# Single replacements in a minibinder against a DUF3892 protein

The target is a DUF3892 domain-containing protein from Paenibacillus xerothermodurans.

Target sequence: MGPHTVNPNKAIIRAVHYDNGAIGAVQFQNGAVADIAHAIGMAEAGMIEDVNTGRNREGQKTLRSYPDGDPSNNLSNLPRF

Starting binder sequence: SPEVRLDIEMFPIFTARMKRKLRKARGSGEKMRVLRRFIRGVDFIYNRLRDKEPKAAEEVLRELAEFIKLVFQ

Predicted starting complex, target first:
């Protein structure tokens, strides 16, 4: 594990699928895919690194990046699938 | 079943992460916060597995029991 390598045992989101302008699914570093409702449940249970949950303007739950001051950690900067 | 395959795959990753946090924890307060977080994850996963994958759900509970032993050893 080097200083810039991702720990392969971390539950880290590596890619995001958008549906009608909102996150509809996420893919983890291990390749597994969760729909947004499942991913939100996992995040609320503390199972995903570096994310928070919140609500959009319509009151729907969504995933948010944990703000640590680095824009490269934002979900919006991840590859799309 | 395919809808709980993700839960089965991710639980060992979550468990390993929580064991690392437990090893780094200093003092009983920090250890209890780690345990509470692990219990939340177990509750989420167990309830998703219990009907469709009861043997996997049992394994989740066994892992919780082992985690509790590590906290209070």

All structures and outcomes here are computed rather than measured, with each effect judged by comparing predicted interfaces.

## Variant 1: F14->R

F14, in the binder's first helix, rests against target M47 and is replaced with arginine. The variant is predicted to bind far worse than the starting design, which remains the template, the design on which the next replacement is made. No reliable placement on the target emerges. A broad aromatic ring suits the nonpolar side chain of methionine, and a flexible, charged arginine probably cannot reproduce that fit.

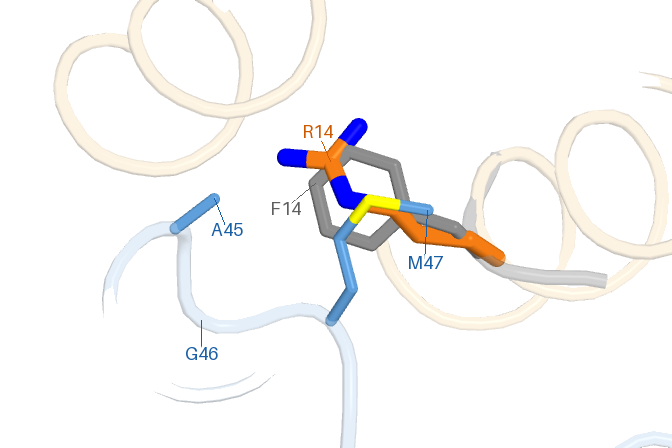
F14->R laid onto the template's pose, with the old side chain in gray, the new one in orange and target A45, G46 and M47 in blue. Only one of the repeated predictions is pictured each time, with dashes for its possible hydrogen bonds; only those that persist from model to model count as bonds in the text.

## Variant 2: R48->L

In the binder's second helix, R48 lies against target H38 and hydrogen-bonds to it. With leucine here, predicted binding is worse, so arginine stays. Leucine still meets H38, and binder I13 gains a contact with target V6, but the hydrogen bond is gone. Nonpolar contact alone seems a poor substitute for a polar partner to this histidine.

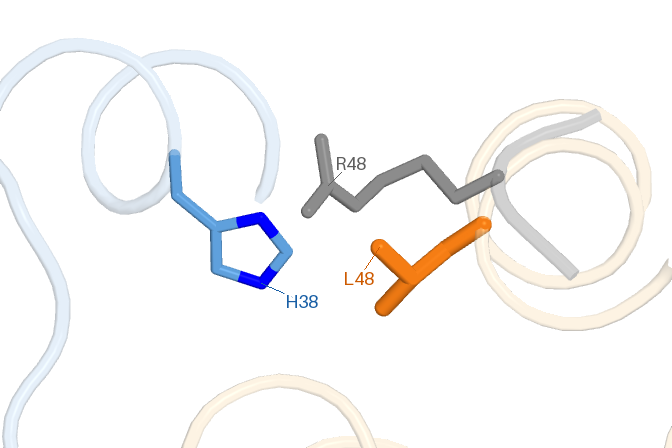
R48->L beside target H38.

## Variant 3: R37->I

Isoleucine replaces binder R37, a second-helix residue that only grazes target A45. This design is predicted to bind worse and is set aside. Isoleucine grazes A45 too, so the contacts do not explain the loss.

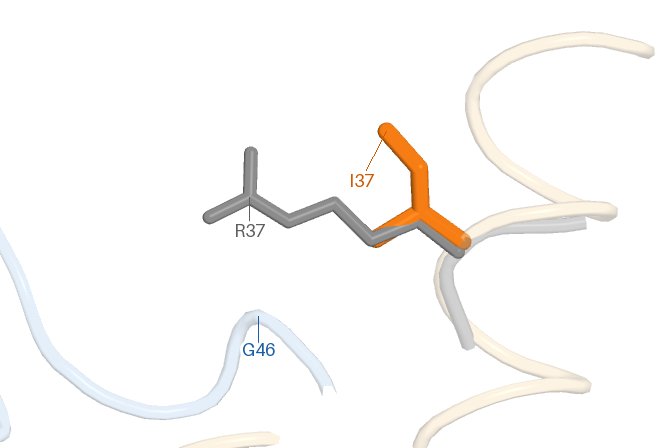
R37->I near target G46.

## Variant 4: G41->A

Binder G41, in the second helix, makes faint contact with target A45, and alanine adds a methyl group there. The variant is predicted to bind better and becomes the template. A41 nestles against target M47, while binder R37 gains a salt bridge to target E49. The methyl probably fills a small gap at the interface, and alanine may also steady the helix, since it favors that shape more than glycine does.

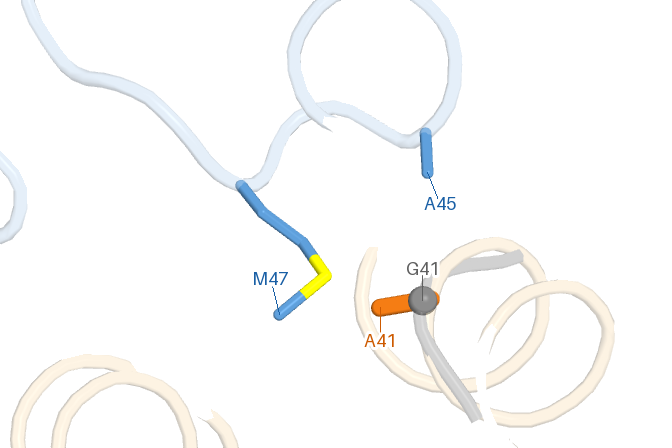
G41->A with target A45 and M47.

## Variant 5: I68->T

I68 sits in the binder's third helix and has no lasting contact with the target. Changing it to threonine makes predicted binding worse, and the template keeps isoleucine. Threonine does not engage the target either. The effect may be indirect, with a smaller, more polar side chain holding the binder's helices together less well.

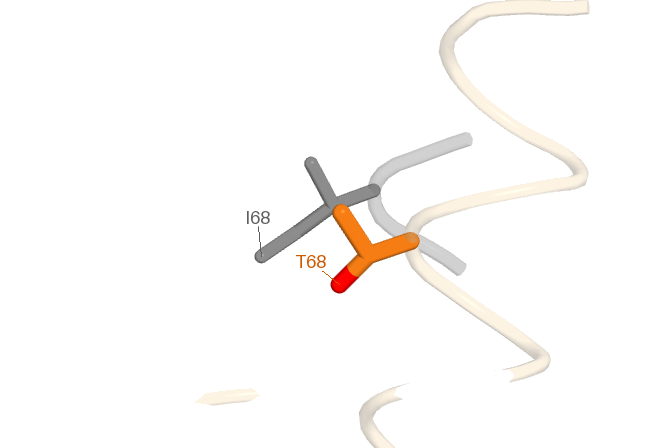
I68->T, with no target residue near enough to draw.

## Variant 6: K69->R

The binder's neighboring K69, also without a persistent target contact, becomes arginine, which preserves the positive charge. The prediction is for worse binding, so lysine is retained. Arginine finds no regular partner on the target, and the contacts offer no reason for the difference.

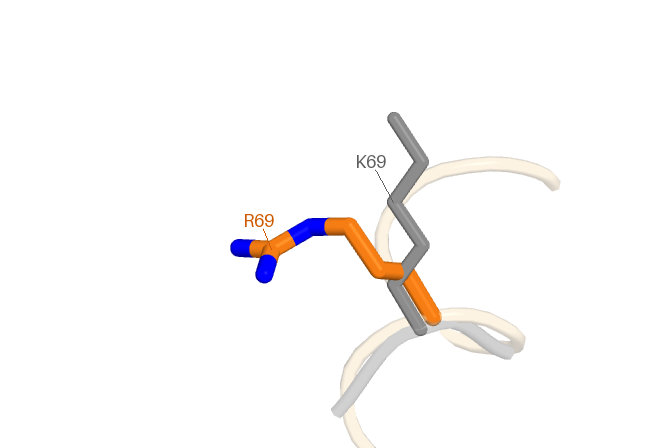
K69->R, with no target residue within drawing range.

## Variant 7: L6->R

Binder L6, in the first helix, leans on target A34 and H38. Arginine in its place is predicted to bind far worse and is not carried forward. The binder no longer settles into a dependable position. A long, charged side chain is likely hard to accommodate where compact leucine covered an alanine and a histidine ring.

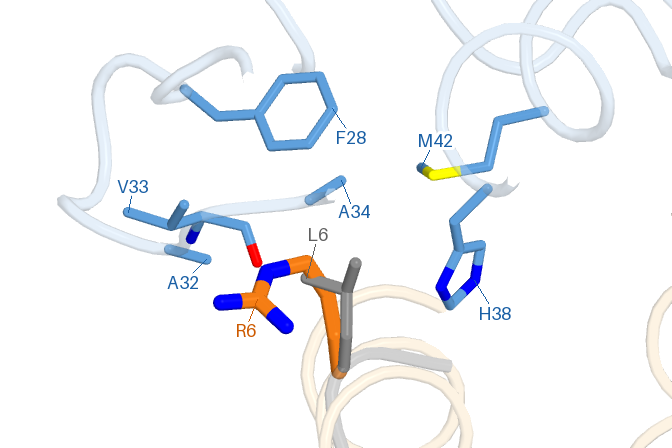
L6->R laid onto the template's pose, among target residues including F28, A34 and H38.

## Variant 8: E9->K

E9, in the binder's first helix, hydrogen-bonds to target N30, and lysine reverses its charge. Modelled binding is worse, leaving the template unchanged. K9 only brushes target N30 and A32. Elsewhere, binder E3 gains contact with target H38, binder I13 reaches target N30, and binder K21 forms a salt bridge to target E49, yet these gains do not compensate. Positive charge may be unwelcome here, perhaps because the binder is already rich in lysine and arginine.

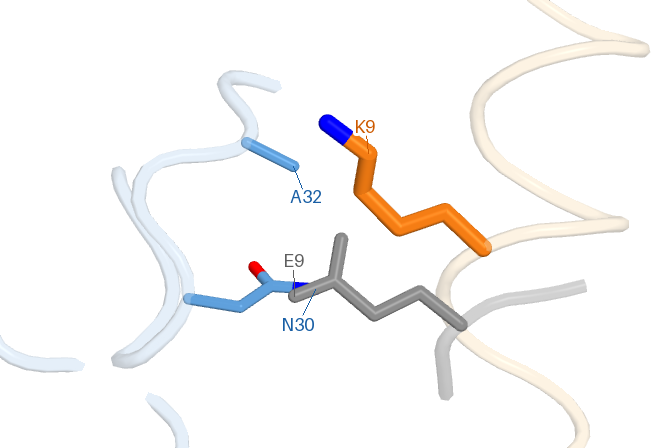
E9->K with target N30 and A32.

## Variant 9: F11->L

Leucine takes the place of binder F11, a first-helix residue in glancing contact with target M47. The result is predicted to bind worse, and phenylalanine stays. L11 touches M47 just as lightly, binder F14 gains contact with target G46, and binder E3 comes near the similarly charged target D35. The ring may support the binder's own packing, so that its removal shifts the helix.

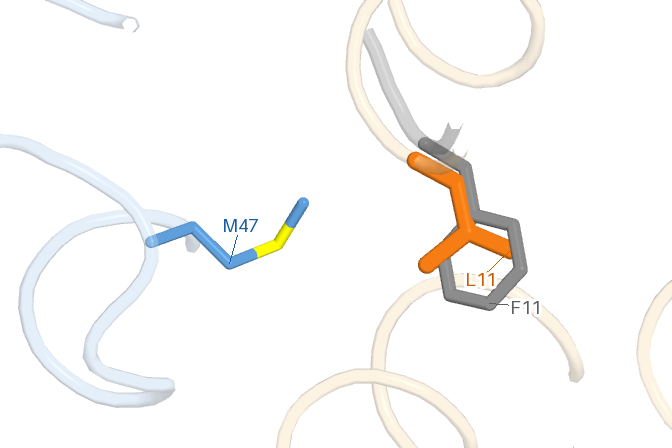
F11->L near target M47.

## Variant 10: D7->R

Binder D7 makes a hydrogen bond from the first helix to target H38 and is exchanged for arginine. Predicted binding becomes far worse, so the replacement is dropped. The complex has no trustworthy arrangement to inspect. Aspartate is short and can accept a hydrogen bond from histidine, whereas arginine is a bulky donor that probably crowds the site.

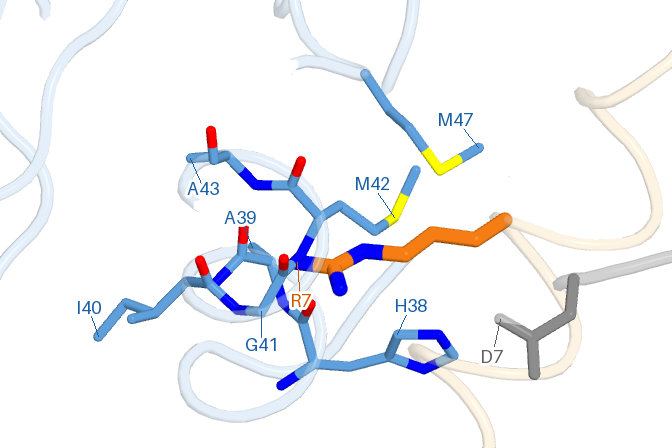
D7->R laid onto the template's pose, with target residues including H38, G41 and M42.

## Variant 11: F14->L

Binder F14, still against target M47, now becomes leucine, which is nonpolar but smaller. This variant is expected to bind far worse, and the template is kept. Its position on the target is uncertain. Taken with the arginine result, this suggests that hydrophobic character is not enough and that the ring's size or flat shape matters.

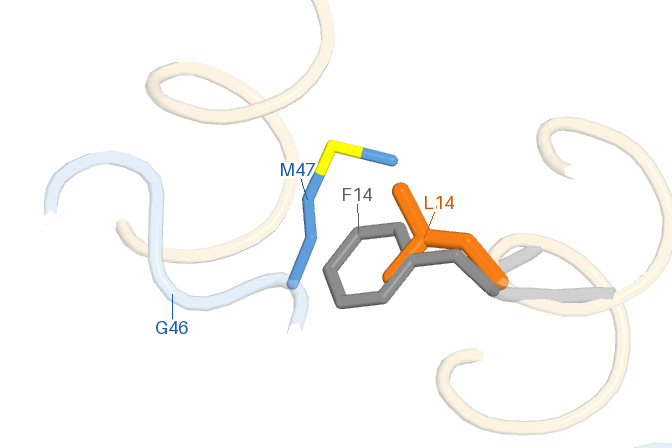
F14->L laid onto the template's pose, beside target G46 and M47.

## Variant 12: F44->Q

From the binder's second helix, F44 covers target G41, M42, A45 and M47. With glutamine there, the design is predicted to bind far worse and is discarded. No convincing bound arrangement appears. Small glycine and alanine residues beside methionines offer a nonpolar bed for a ring, which a polar amide probably fills poorly.

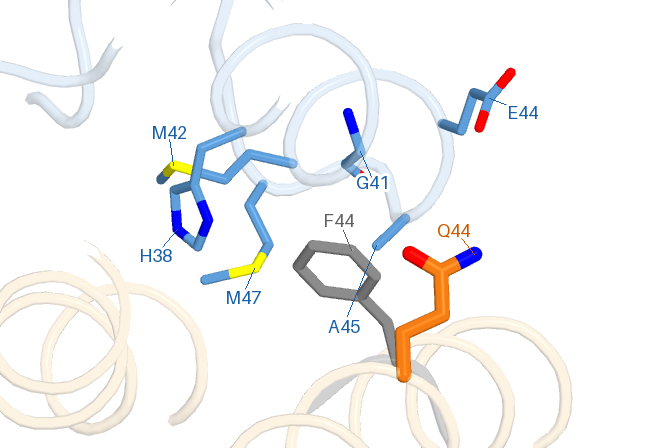
F44->Q with target residues including G41, M42, A45 and M47.

## Variant 13: E3->I

E3, near the start of the binder's first helix, just skims target H38 and is replaced with isoleucine. The computed outcome is far worse binding, so glutamate remains. The variant cannot be placed with confidence, and the faint original contact does not explain so large an effect. One possibility is that negative charge stabilizes this end of the helix, where the backbone carries a partial positive charge.

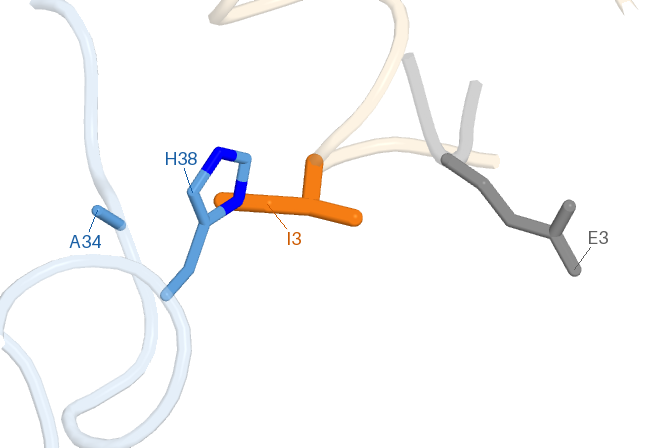
E3->I laid onto the template's pose, near target A34 and H38.

## Variant 14: E3->Q

The same binder glutamate, at the edge of target H38, becomes glutamine, similar in shape but neutral. It is predicted to bind far worse, and E3 is again retained. Q3 actually makes fuller contact with H38. Since both isoleucine and glutamine remove the negative charge, that charge is probably what matters here.

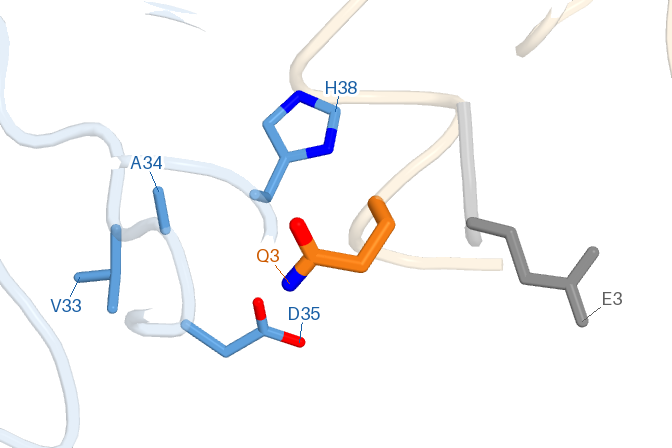
E3->Q with target V33, A34, D35 and H38.

## Variant 15: F44->H

Histidine puts a different aromatic ring at binder F44, over target G41, M42, A45 and M47. Binding is predicted to be far worse, and the template stands. H44 keeps the contacts with target G41 and A45 but loses those with the methionines. A smaller, more polar ring apparently cannot cover the whole patch.

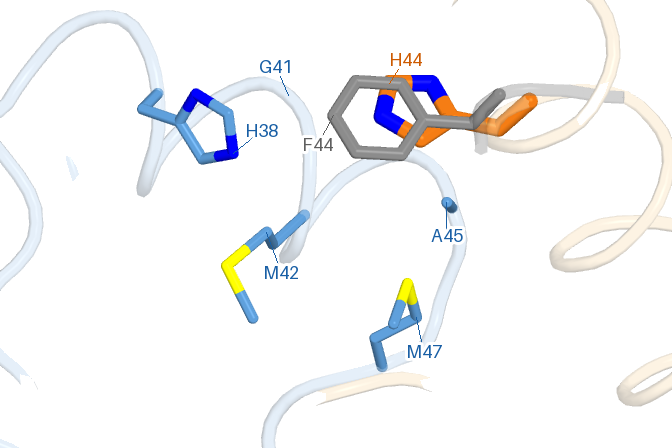
F44->H with target H38, G41, M42, A45 and M47.

## Variant 16: F11->I

Binder F11, with its light touch on target M47, is changed to isoleucine. The variant is modelled as binding far worse and is not kept. I11 has no consistent target contact, and binder M10 loses target F28, although binder L6 picks up target A32. As with leucine, losing the ring may disturb the first helix, and isoleucine's branching close to the backbone could add strain.

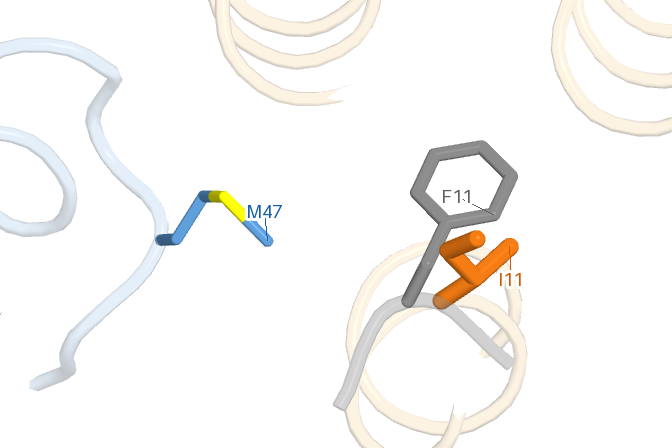
F11->I near target M47.

## Variant 17: P12->D

P12 lies within the binder's first helix, without sustained target contact, and is replaced with aspartate. This design is predicted to bind better and becomes the template, carrying A41 with it. D12 also lacks a stable target partner, and binder R37 loses its salt bridge to target E49 and a hydrogen bond to the backbone of target G46. The contacts therefore do not explain the gain. Proline interrupts a helix's backbone hydrogen bonds, so its removal may help, though the added negative charge could also contribute.

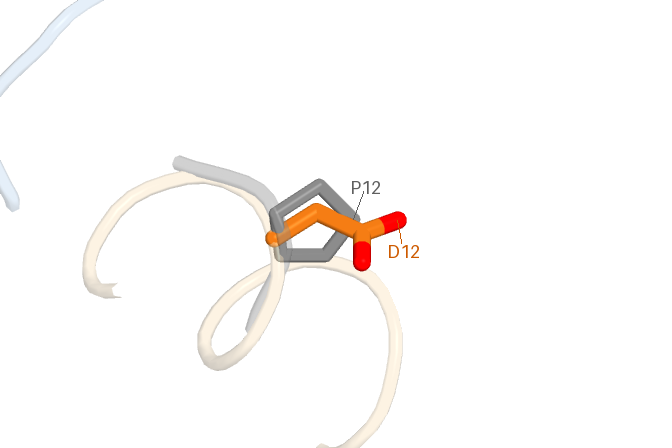
P12->D, with no target residue close enough to show.

## Variant 18: E9->N

Binder E9, hydrogen-bonded to target N30, becomes the shorter, neutral asparagine. Predicted binding is about the same, and the template keeps glutamate. The asparagine only brushes N30, and binder M10 loses contact with target A11. The hydrogen bond thus seems dispensable, suggesting that lysine's earlier cost came from its charge or length.

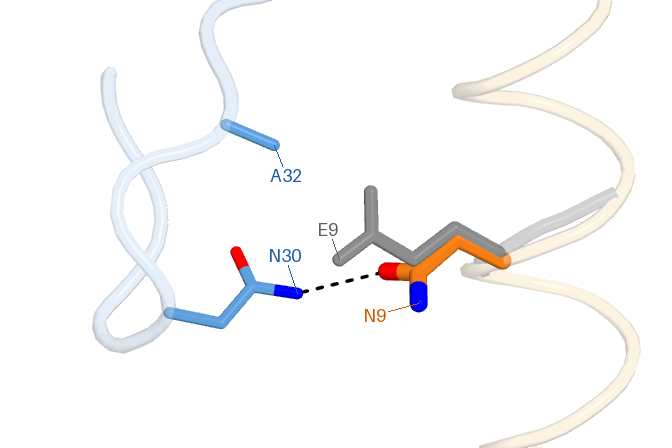
E9->N with target N30 and A32.

## Variant 19: F44->Q

Glutamine again replaces binder F44, which still spans target G41, M42, A45 and M47 in the template containing D12. The variant is predicted to bind far worse, so F44 stays. Q44 retains only the contact with A45. Binder R40 no longer rests on that alanine, and binder R17 is no longer near the positive charge of target K10. Every replacement tried here points to a need for a large nonpolar side chain.

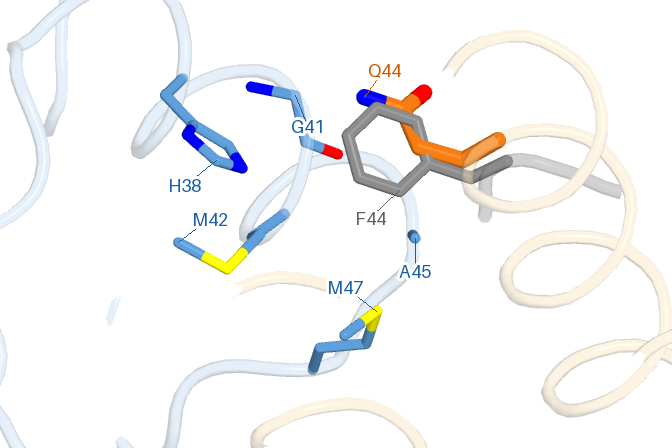
F44->Q beside target H38, G41, M42, A45 and M47.

## The final design: G41->A and P12->D

The best design carries G41->A and P12->D. It is predicted to bind far better than the starting design, and its interface is modelled with confidence.

Final binder sequence: SPEVRLDIEMFDIFTARMKRKLRKARGSGEKMRVLRRFIRAVDFIYNRLRDKEPKAAEEVLRELAEFIKLVFQ

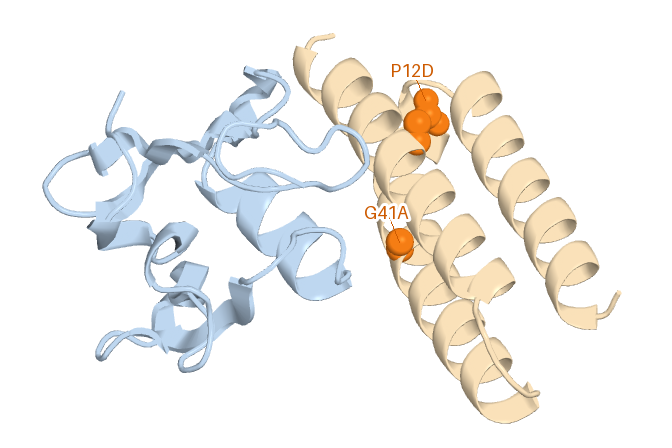
The whole final complex, with the target in pale blue, the binder in pale orange and the side chains changed by G41->A and P12->D as orange spheres.

## What this target wants from a binder

The predictions favor a nonpolar center built around target M42 and M47. Binder F14 and F44 do best as phenylalanine, and alanine is preferred to glycine at binder position 41. Binder L6 covers target A34 and H38, where leucine is strongly favored over arginine. Binder M10, I13 and I45 extend the contact surface, though none was varied.

Around this center, the predictions favor binder D7 and R48 as hydrogen-bond partners for target H38. Binder R17 pairs with target E49, while binder R20 and R40 reach the backbones of target N9 and E44, respectively, but these arginines are untested. Binder position 9 accepts glutamate or asparagine more readily than lysine.

Binder positions with little target contact also count: the predictions favor negative charge at 3, phenylalanine at 11, aspartate over proline at 12, and keeping R37, I68 and K69. They argue against shrinking the phenylalanines, putting polar or charged groups on the nonpolar patch, and assuming that an added contact means a better design.